The target is YjcF, a putative N-acetyltransferase from Microbulbifer; the sequence shown may be one domain of it. Its binding site spans helices, strands and loops, and mixes nonpolar patches with polar and charged side chains.

Target sequence: MAVLVRPADWQKEQESIRAIREAVFVQEQKVPADLEWDNLEESSQHFLVFNEGVAVGTGRLGKNGKIGRMAIKQSARGLGLGAQLLNCICDYAKQRGLFNIYLHAQQHAQGFYTRGGFIAEGEIFYEAGIPHIKMVRQLN

Starting minibinder, 77 residues: DKEIEKYLKEVEESFKKRYEEFKKKLSKKETKRELERRIYIFQNDLDIMDDGEKEKERSKKIKKLVKKMQKFIKENL

In silico complex, binder last:
Amino acid sequence: MAVLVRPADWQKEQESIRAIREAVFVQEQKVPADLEWDNLEESSQHFLVFNEGVAVGTGRLGKNGKIGRMAIKQSARGLGLGAQLLNCICDYAKQRGLFNIYLHAQQHAQGFYTRGGFIAEGEIFYEAGIPHIKMVRQLN
Amino acid sequence: DKEIEKYLKEVEESFKKRYEEFKKKLSKKETKRELERRIYIFQNDLDIMDDGEKEKERSKKIKKLVKKMQKFIKENL
Repeated sequence: MAVLVRPADWQKEQESIRAIREAVFVQEQKVPADLEWDNLEESSQHFLVFNEGVAVGTGRLGKNGKIGRMAIKQSARGLGLGAQLLNCICDYAKQRGLFNIYLHAQQHAQGFYTRGGFIAEGEIFYEAGIPHIKMVRQLN
Repeated sequence: DKEIEKYLKEVEESFKKRYEEFKKKLSKKETKRELERRIYIFQNDLDIMDDGEKEKERSKKIKKLVKKMQKFIKENL
């Protein structure tokens, strides 16, 4: 088993994290670079996914318990690494006493997060004209 | 299948409606930026949830709409 998912030190490992986010969001998904970076990186906990010793994925957990910026490089998709990343973030949050974590899911991603133990909360809201719902998980 | 097609239709209609609204109140550069932000948000989580053939099919349809919207921006802005 050559998969490793772990917390990352932003100060020491930001080059790897930036490279993954650049590859997935900017280059593959064509997001303008200035929209990808929101200056919350230093105040957030980051994570790295390794496959066969190569960094292929990342995710971010904000101080308030919001999960975001999850990315898996194309060469590593279809291996369940997104679910492993989500599990690692949840385990980390629990260990740090951050028992209420959440995200804003679009319709096409709700099934994934439901399988990860998240439950829809509240009403549908719109961000950029796209329906979202808050999904929460209590870890205690 | 029918649920994903309805969802994609609603997203595309909202995108074009927002283009018309933004174009009336924002500069061309600002309109482009707002529409690009919508595409970015729309693409969230596609790369992490691909754990079955049905999800792969839905991802392909979503990516097709993304390319259509990106082309729309290039041609109109």

All structures and binding outcomes here are computed predictions, so experiments might show something different. Each mutant makes one substitution in the template, the best design so far, and is compared with it.

## Glutamine 70 to serine

Is Q70->S likely to strengthen binding? No, it is probably neutral, and the template stays. In the binder's third helix, Q70 only grazes target Q29 and K30, and serine makes no lasting contact, so there seems little to lose.

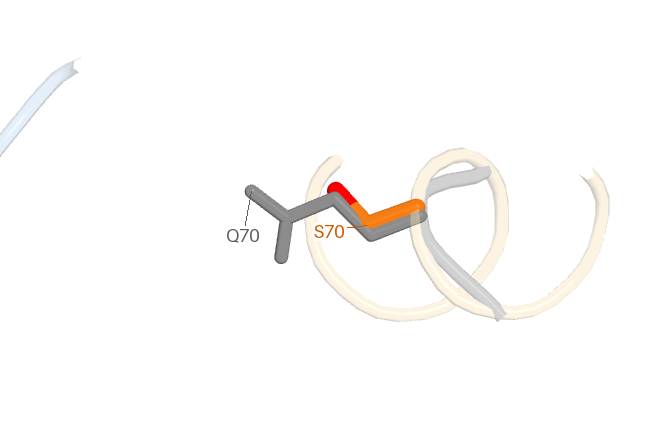
Q70->S, with the old binder laid onto the new pose, the old side chain gray and the new orange; target residues, blue in close-ups, are too distant to appear. Dashes in these pictures mark polar contacts in a single prediction; the discussion ignores those that don't recur across predictions.

## Arginine 38 to methionine

Which word fits the predicted binding of R38->M, stronger or weaker? Much stronger, and this mutant becomes the template. In the binder's second helix, arginine rests against target A128 and hydrogen-bonds to its backbone. Methionine gives up that bond but touches both A128 and I130, while binder R18 also settles against target A128. A flexible, uncharged side chain probably suits this nonpolar patch better.

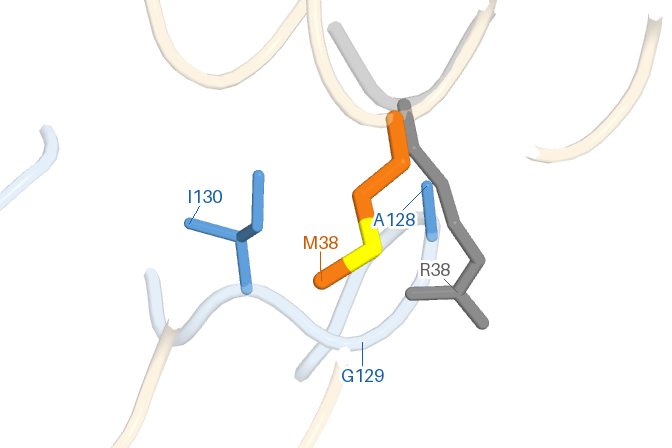
R38->M beside target A128, G129 and I130.

## Aspartate 45 to leucine

What's the computed verdict on D45->L? Unfavorable: far weaker binding, so aspartate stays. From the binder's loop, D45 nestles against target A109 and Y113 and hydrogen-bonds to the tyrosine. Leucine cannot form that bond and finds no stable partner. Binder I48 also loses target A71, suggesting that aspartate helps seat the loop.

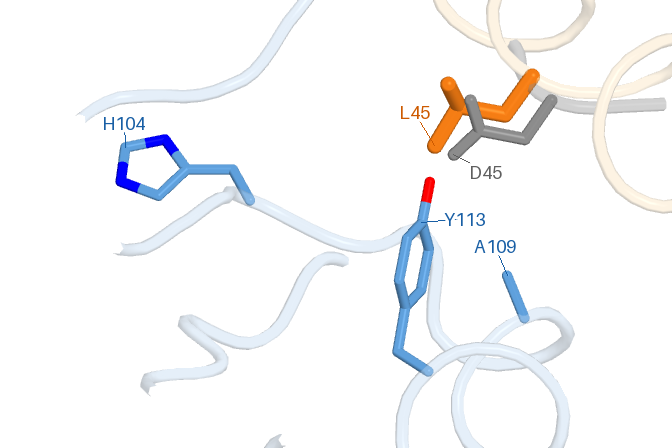
D45->L with target H104, A109 and Y113.

## Arginine 37 to lysine

Is predicted binding diminished by R37->K? No, it is about the same, and the template is unchanged. Both side chains reach from the second helix to target L35, but lysine drops the salt bridge to target E127. That bridge appears dispensable.

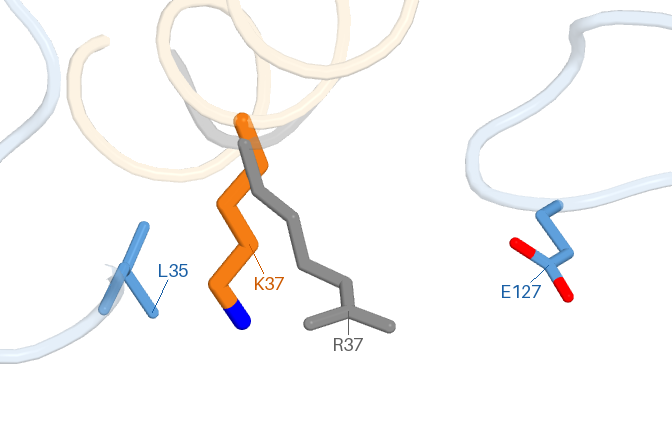
R37->K with target L35 and E127.

## Isoleucine 41 to proline

With I41->P, would you expect a stronger or weaker binder? A far weaker one is predicted, so isoleucine stays. Binder I41 lies against target E127 and I130, and its backbone hydrogen-bonds to target Q106. The mutant cannot be placed reliably on the target. Proline lacks a backbone amide hydrogen and may distort the second helix.

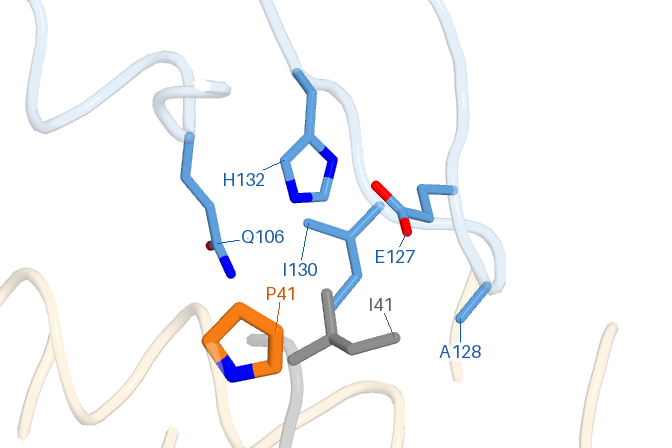
I41->P with target Q106, E127, A128, I130 and H132.

## Isoleucine 48 to lysine

Is I48->K likely to strengthen binding? No, it probably weakens it greatly, and is set aside. In the binder's loop, I48 fits against target M70, A71, I72 and F112. Lysine keeps only M70 of these and picks up target F25. Placing a charge in such greasy surroundings is presumably costly.

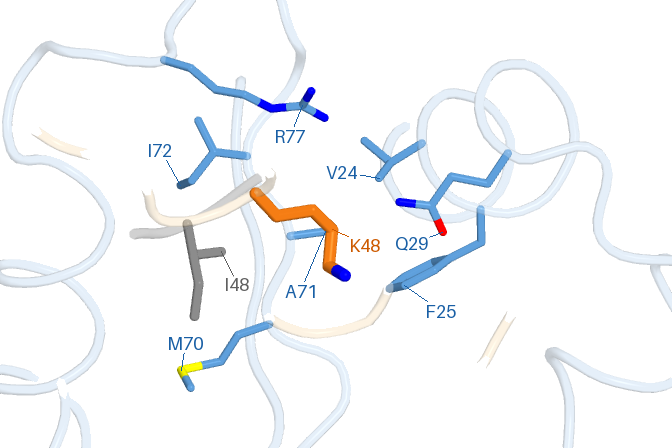
I48->K amid target residues including F25, M70, A71 and I72.

## Tyrosine 7 to asparagine

For Y7->N, is the modelled binding stronger or weaker? Weaker, so the template holds. From the binder's first helix, tyrosine hydrogen-bonds to target Q106 and H108 and leans on Q107 and P131. Asparagine touches target Q107 and H108 but loses the bonds and P131, probably because it lacks the ring's reach and surface.

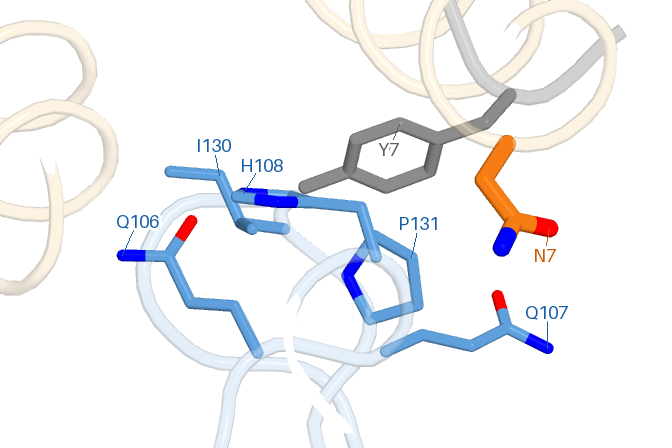
Y7->N with target Q106, Q107, H108, I130 and P131.

## Asparagine 44 to threonine

What's the verdict on N44->T? Indifferent: no real change in predicted binding, and asparagine stays. Either residue at this binder loop position hydrogen-bonds to target H108 through its own backbone, which may explain why the swap matters little.

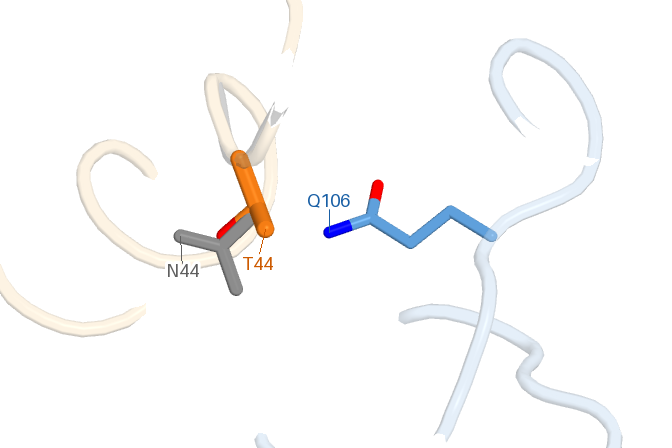
N44->T beside target Q106.

## Isoleucine 48 to asparagine

Does I48->N diminish predicted binding? Yes, severely, and the template is kept. Where isoleucine meets target M70, A71, I72 and F112, the mutant yields no trustworthy bound arrangement. A polar amide is probably a poor match for this hydrophobic patch, even without a charge.

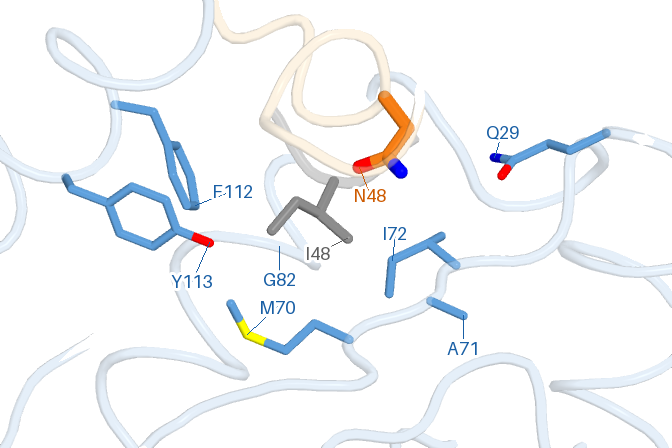
I48->N laid onto the template's pose, with target residues including M70, A71, I72 and F112.

## Isoleucine 41 to threonine

Would I41->T make a stronger or weaker binder? Neither; it is predicted to be comparable and is not carried forward. Threonine keeps the backbone bond to target Q106 and the contact with I130, trading target E127 for A128. Set beside proline, this suggests that backbone geometry matters more here than a wholly nonpolar side chain.

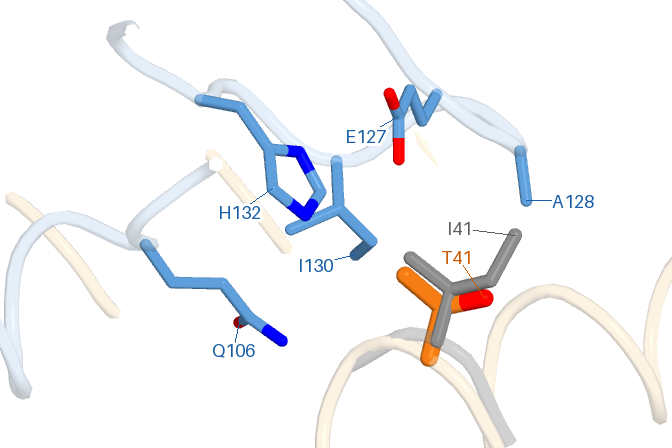
I41->T with target Q106, E127, A128, I130 and H132.

## Isoleucine 62 to leucine

Is I62->L likely to improve binding? No, it is probably neutral, so isoleucine remains. These similarly sized nonpolar residues both rest on target H108 from the binder's third helix. Polar contacts reshuffle elsewhere with no evident net effect.

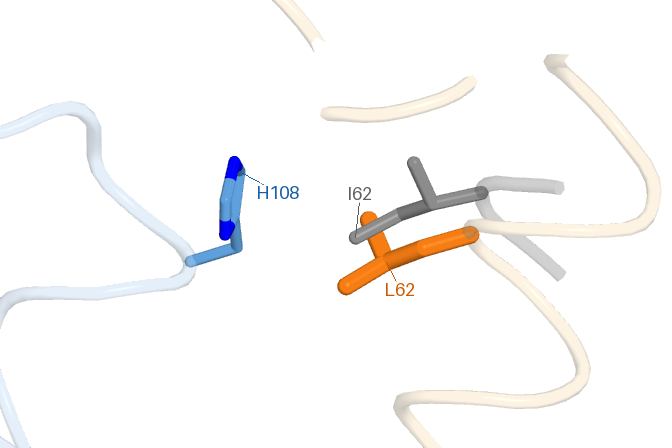
I62->L beside target H108.

## Isoleucine 48 to tyrosine

Which word fits the expected binding of I48->Y, stronger or weaker? Weaker, and the template stands. Tyrosine keeps target M70 and F112 and hydrogen-bonds to Y113, but loses A71 and I72. Binder D45 also loses its own bond to target Y113. The ring may preserve some hydrophobic contact while fitting less well than compact isoleucine.

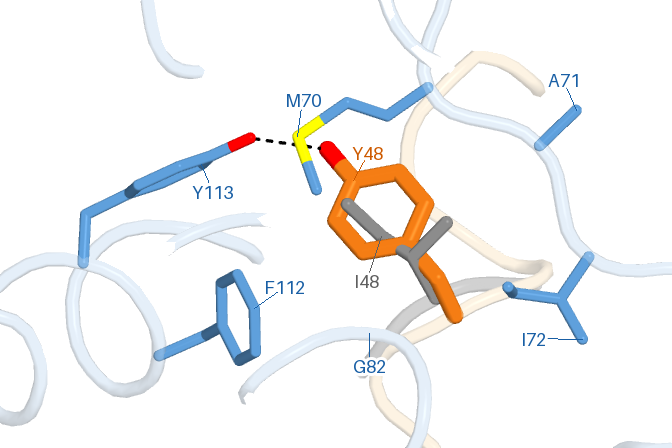
I48->Y with target M70, A71, I72, G82, F112 and Y113.

## Methionine 38 to lysine

What's the predicted verdict on M38->K? Unfavorable: much weaker binding, so methionine stays. Binder M38 covers target A128 and I130, whereas the lysine mutant has no dependable placement. Like the arginine result, this suggests that the patch disfavors a positive charge.

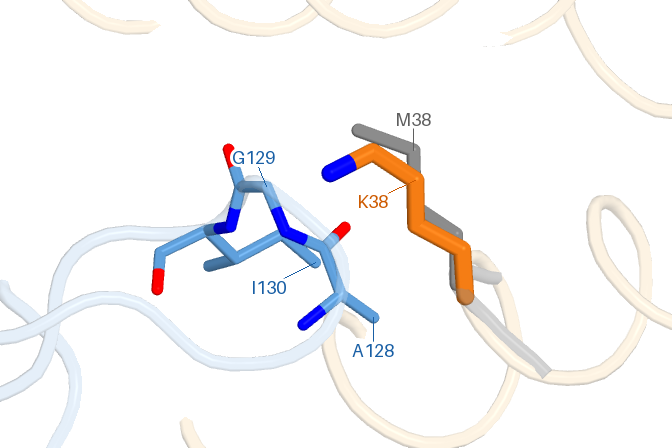
M38->K laid onto the template's pose, with target A128, G129 and I130.

## Isoleucine 62 to threonine

Is binding diminished in the I62->T mutant? No, it is predicted to stay about level, and the template is unchanged. Although smaller and more polar, threonine still touches target H108, so this binder position seems tolerant.

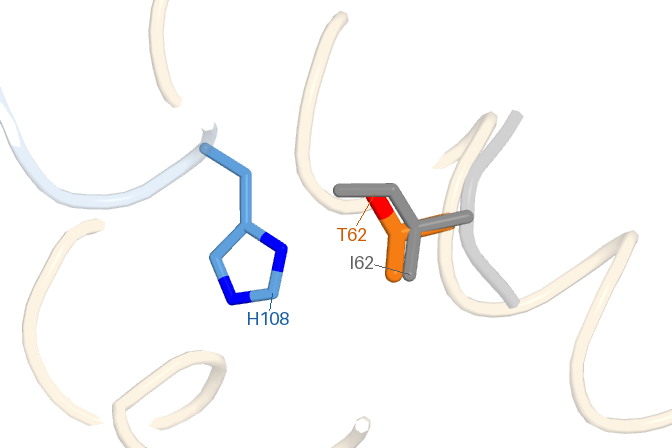
I62->T beside target H108.

## Phenylalanine 42 to leucine

Would you call the F42->L mutant a stronger or weaker binder? Neither; its computed binding is comparable, and phenylalanine stays. In the second helix, binder F42 presses on target I130, while leucine only brushes target Q106, H108 and I130. Binder Y7 and Y40 also lose hydrogen bonds. The contacts do not explain why this costs so little.

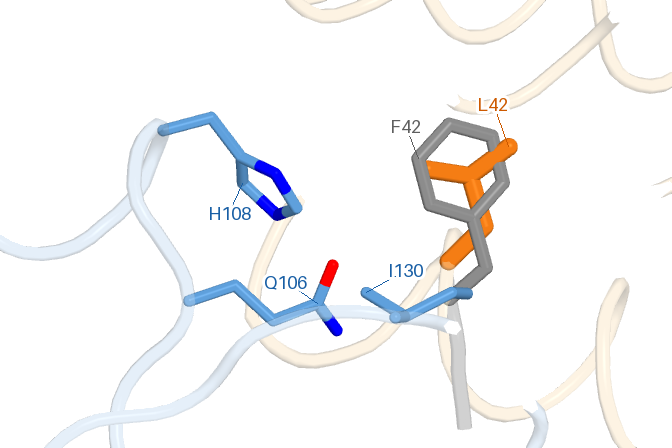
F42->L with target Q106, H108 and I130.

## Aspartate 51 to glutamate

Is D51->E likely to strengthen binding? No, it is probably neutral and is not adopted. In the template, this binder loop residue has no persistent target partner, and glutamate, longer but equally charged, finds none either.

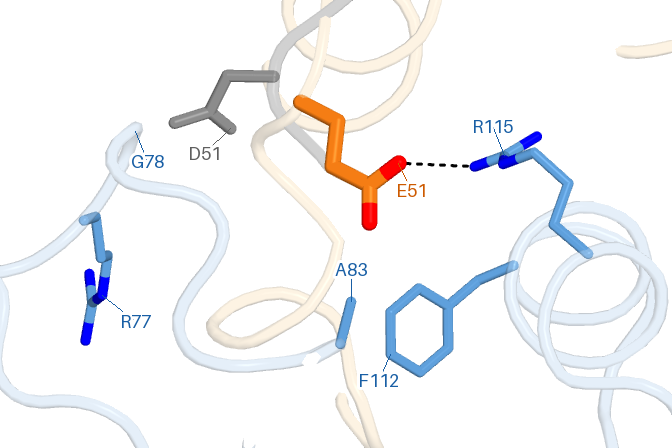
D51->E with target R77, G78, A83, F112 and R115.

## Tyrosine 7 to phenylalanine

For Y7->F, is predicted binding stronger or weaker? Far stronger, and this mutant becomes the template. Removing the hydroxyl sacrifices hydrogen bonds to target Q106 and H108, but the ring now lies against both, adds I130, and keeps Q107 and P131. Elsewhere, binder E10 meets target P131, and binder D47 forms a salt bridge with target R77, though it nears the like-charged target E28. Taken with asparagine, this suggests that the ring's fit matters more than tyrosine's hydrogen bonds.

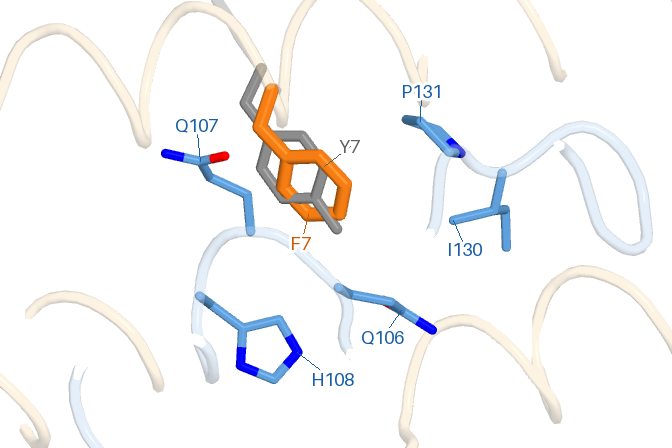
Y7->F with target Q106, Q107, H108, I130 and P131.

## What this target wants

The best design carries R38->M and Y7->F and is predicted to bind far more strongly than the start.

Final sequence: DKEIEKFLKEVEESFKKRYEEFKKKLSKKETKRELERMIYIFQNDLDIMDDGEKEKERSKKIKKLVKKMQKFIKENL

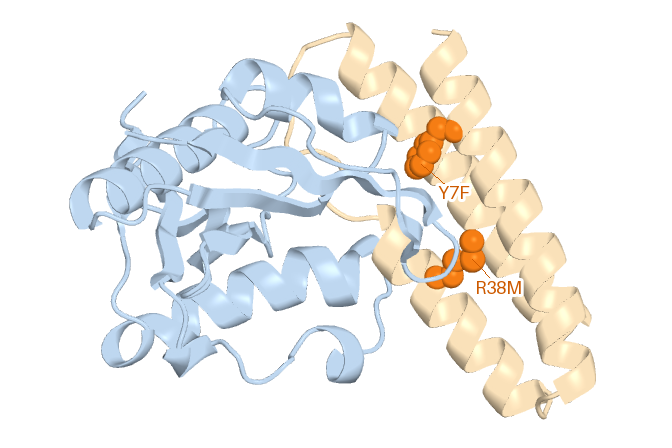
The whole final complex, with the target pale blue, the binder pale orange and side chains that differ from the start as orange spheres.

The predictions favor three nonpolar anchors on the binder: phenylalanine at 7 against target Q106 to H108, I130 and P131; methionine at 38 against target A128 and I130; and isoleucine at 48 against target M70, A71 and F112. They also favor aspartate at binder position 45, bonded to target Y113, and a residue at 41, such as isoleucine or threonine, that preserves the backbone bond to target Q106.

Binder positions 37, 42, 44, 51, 62 and 70 tolerate the substitutions tried, with no predicted gain. The predictions argue against positive charge at 38, a charged, polar or bulky replacement at 48, proline at 41, leucine at 45, and trading the ring at 7 for a small polar side chain.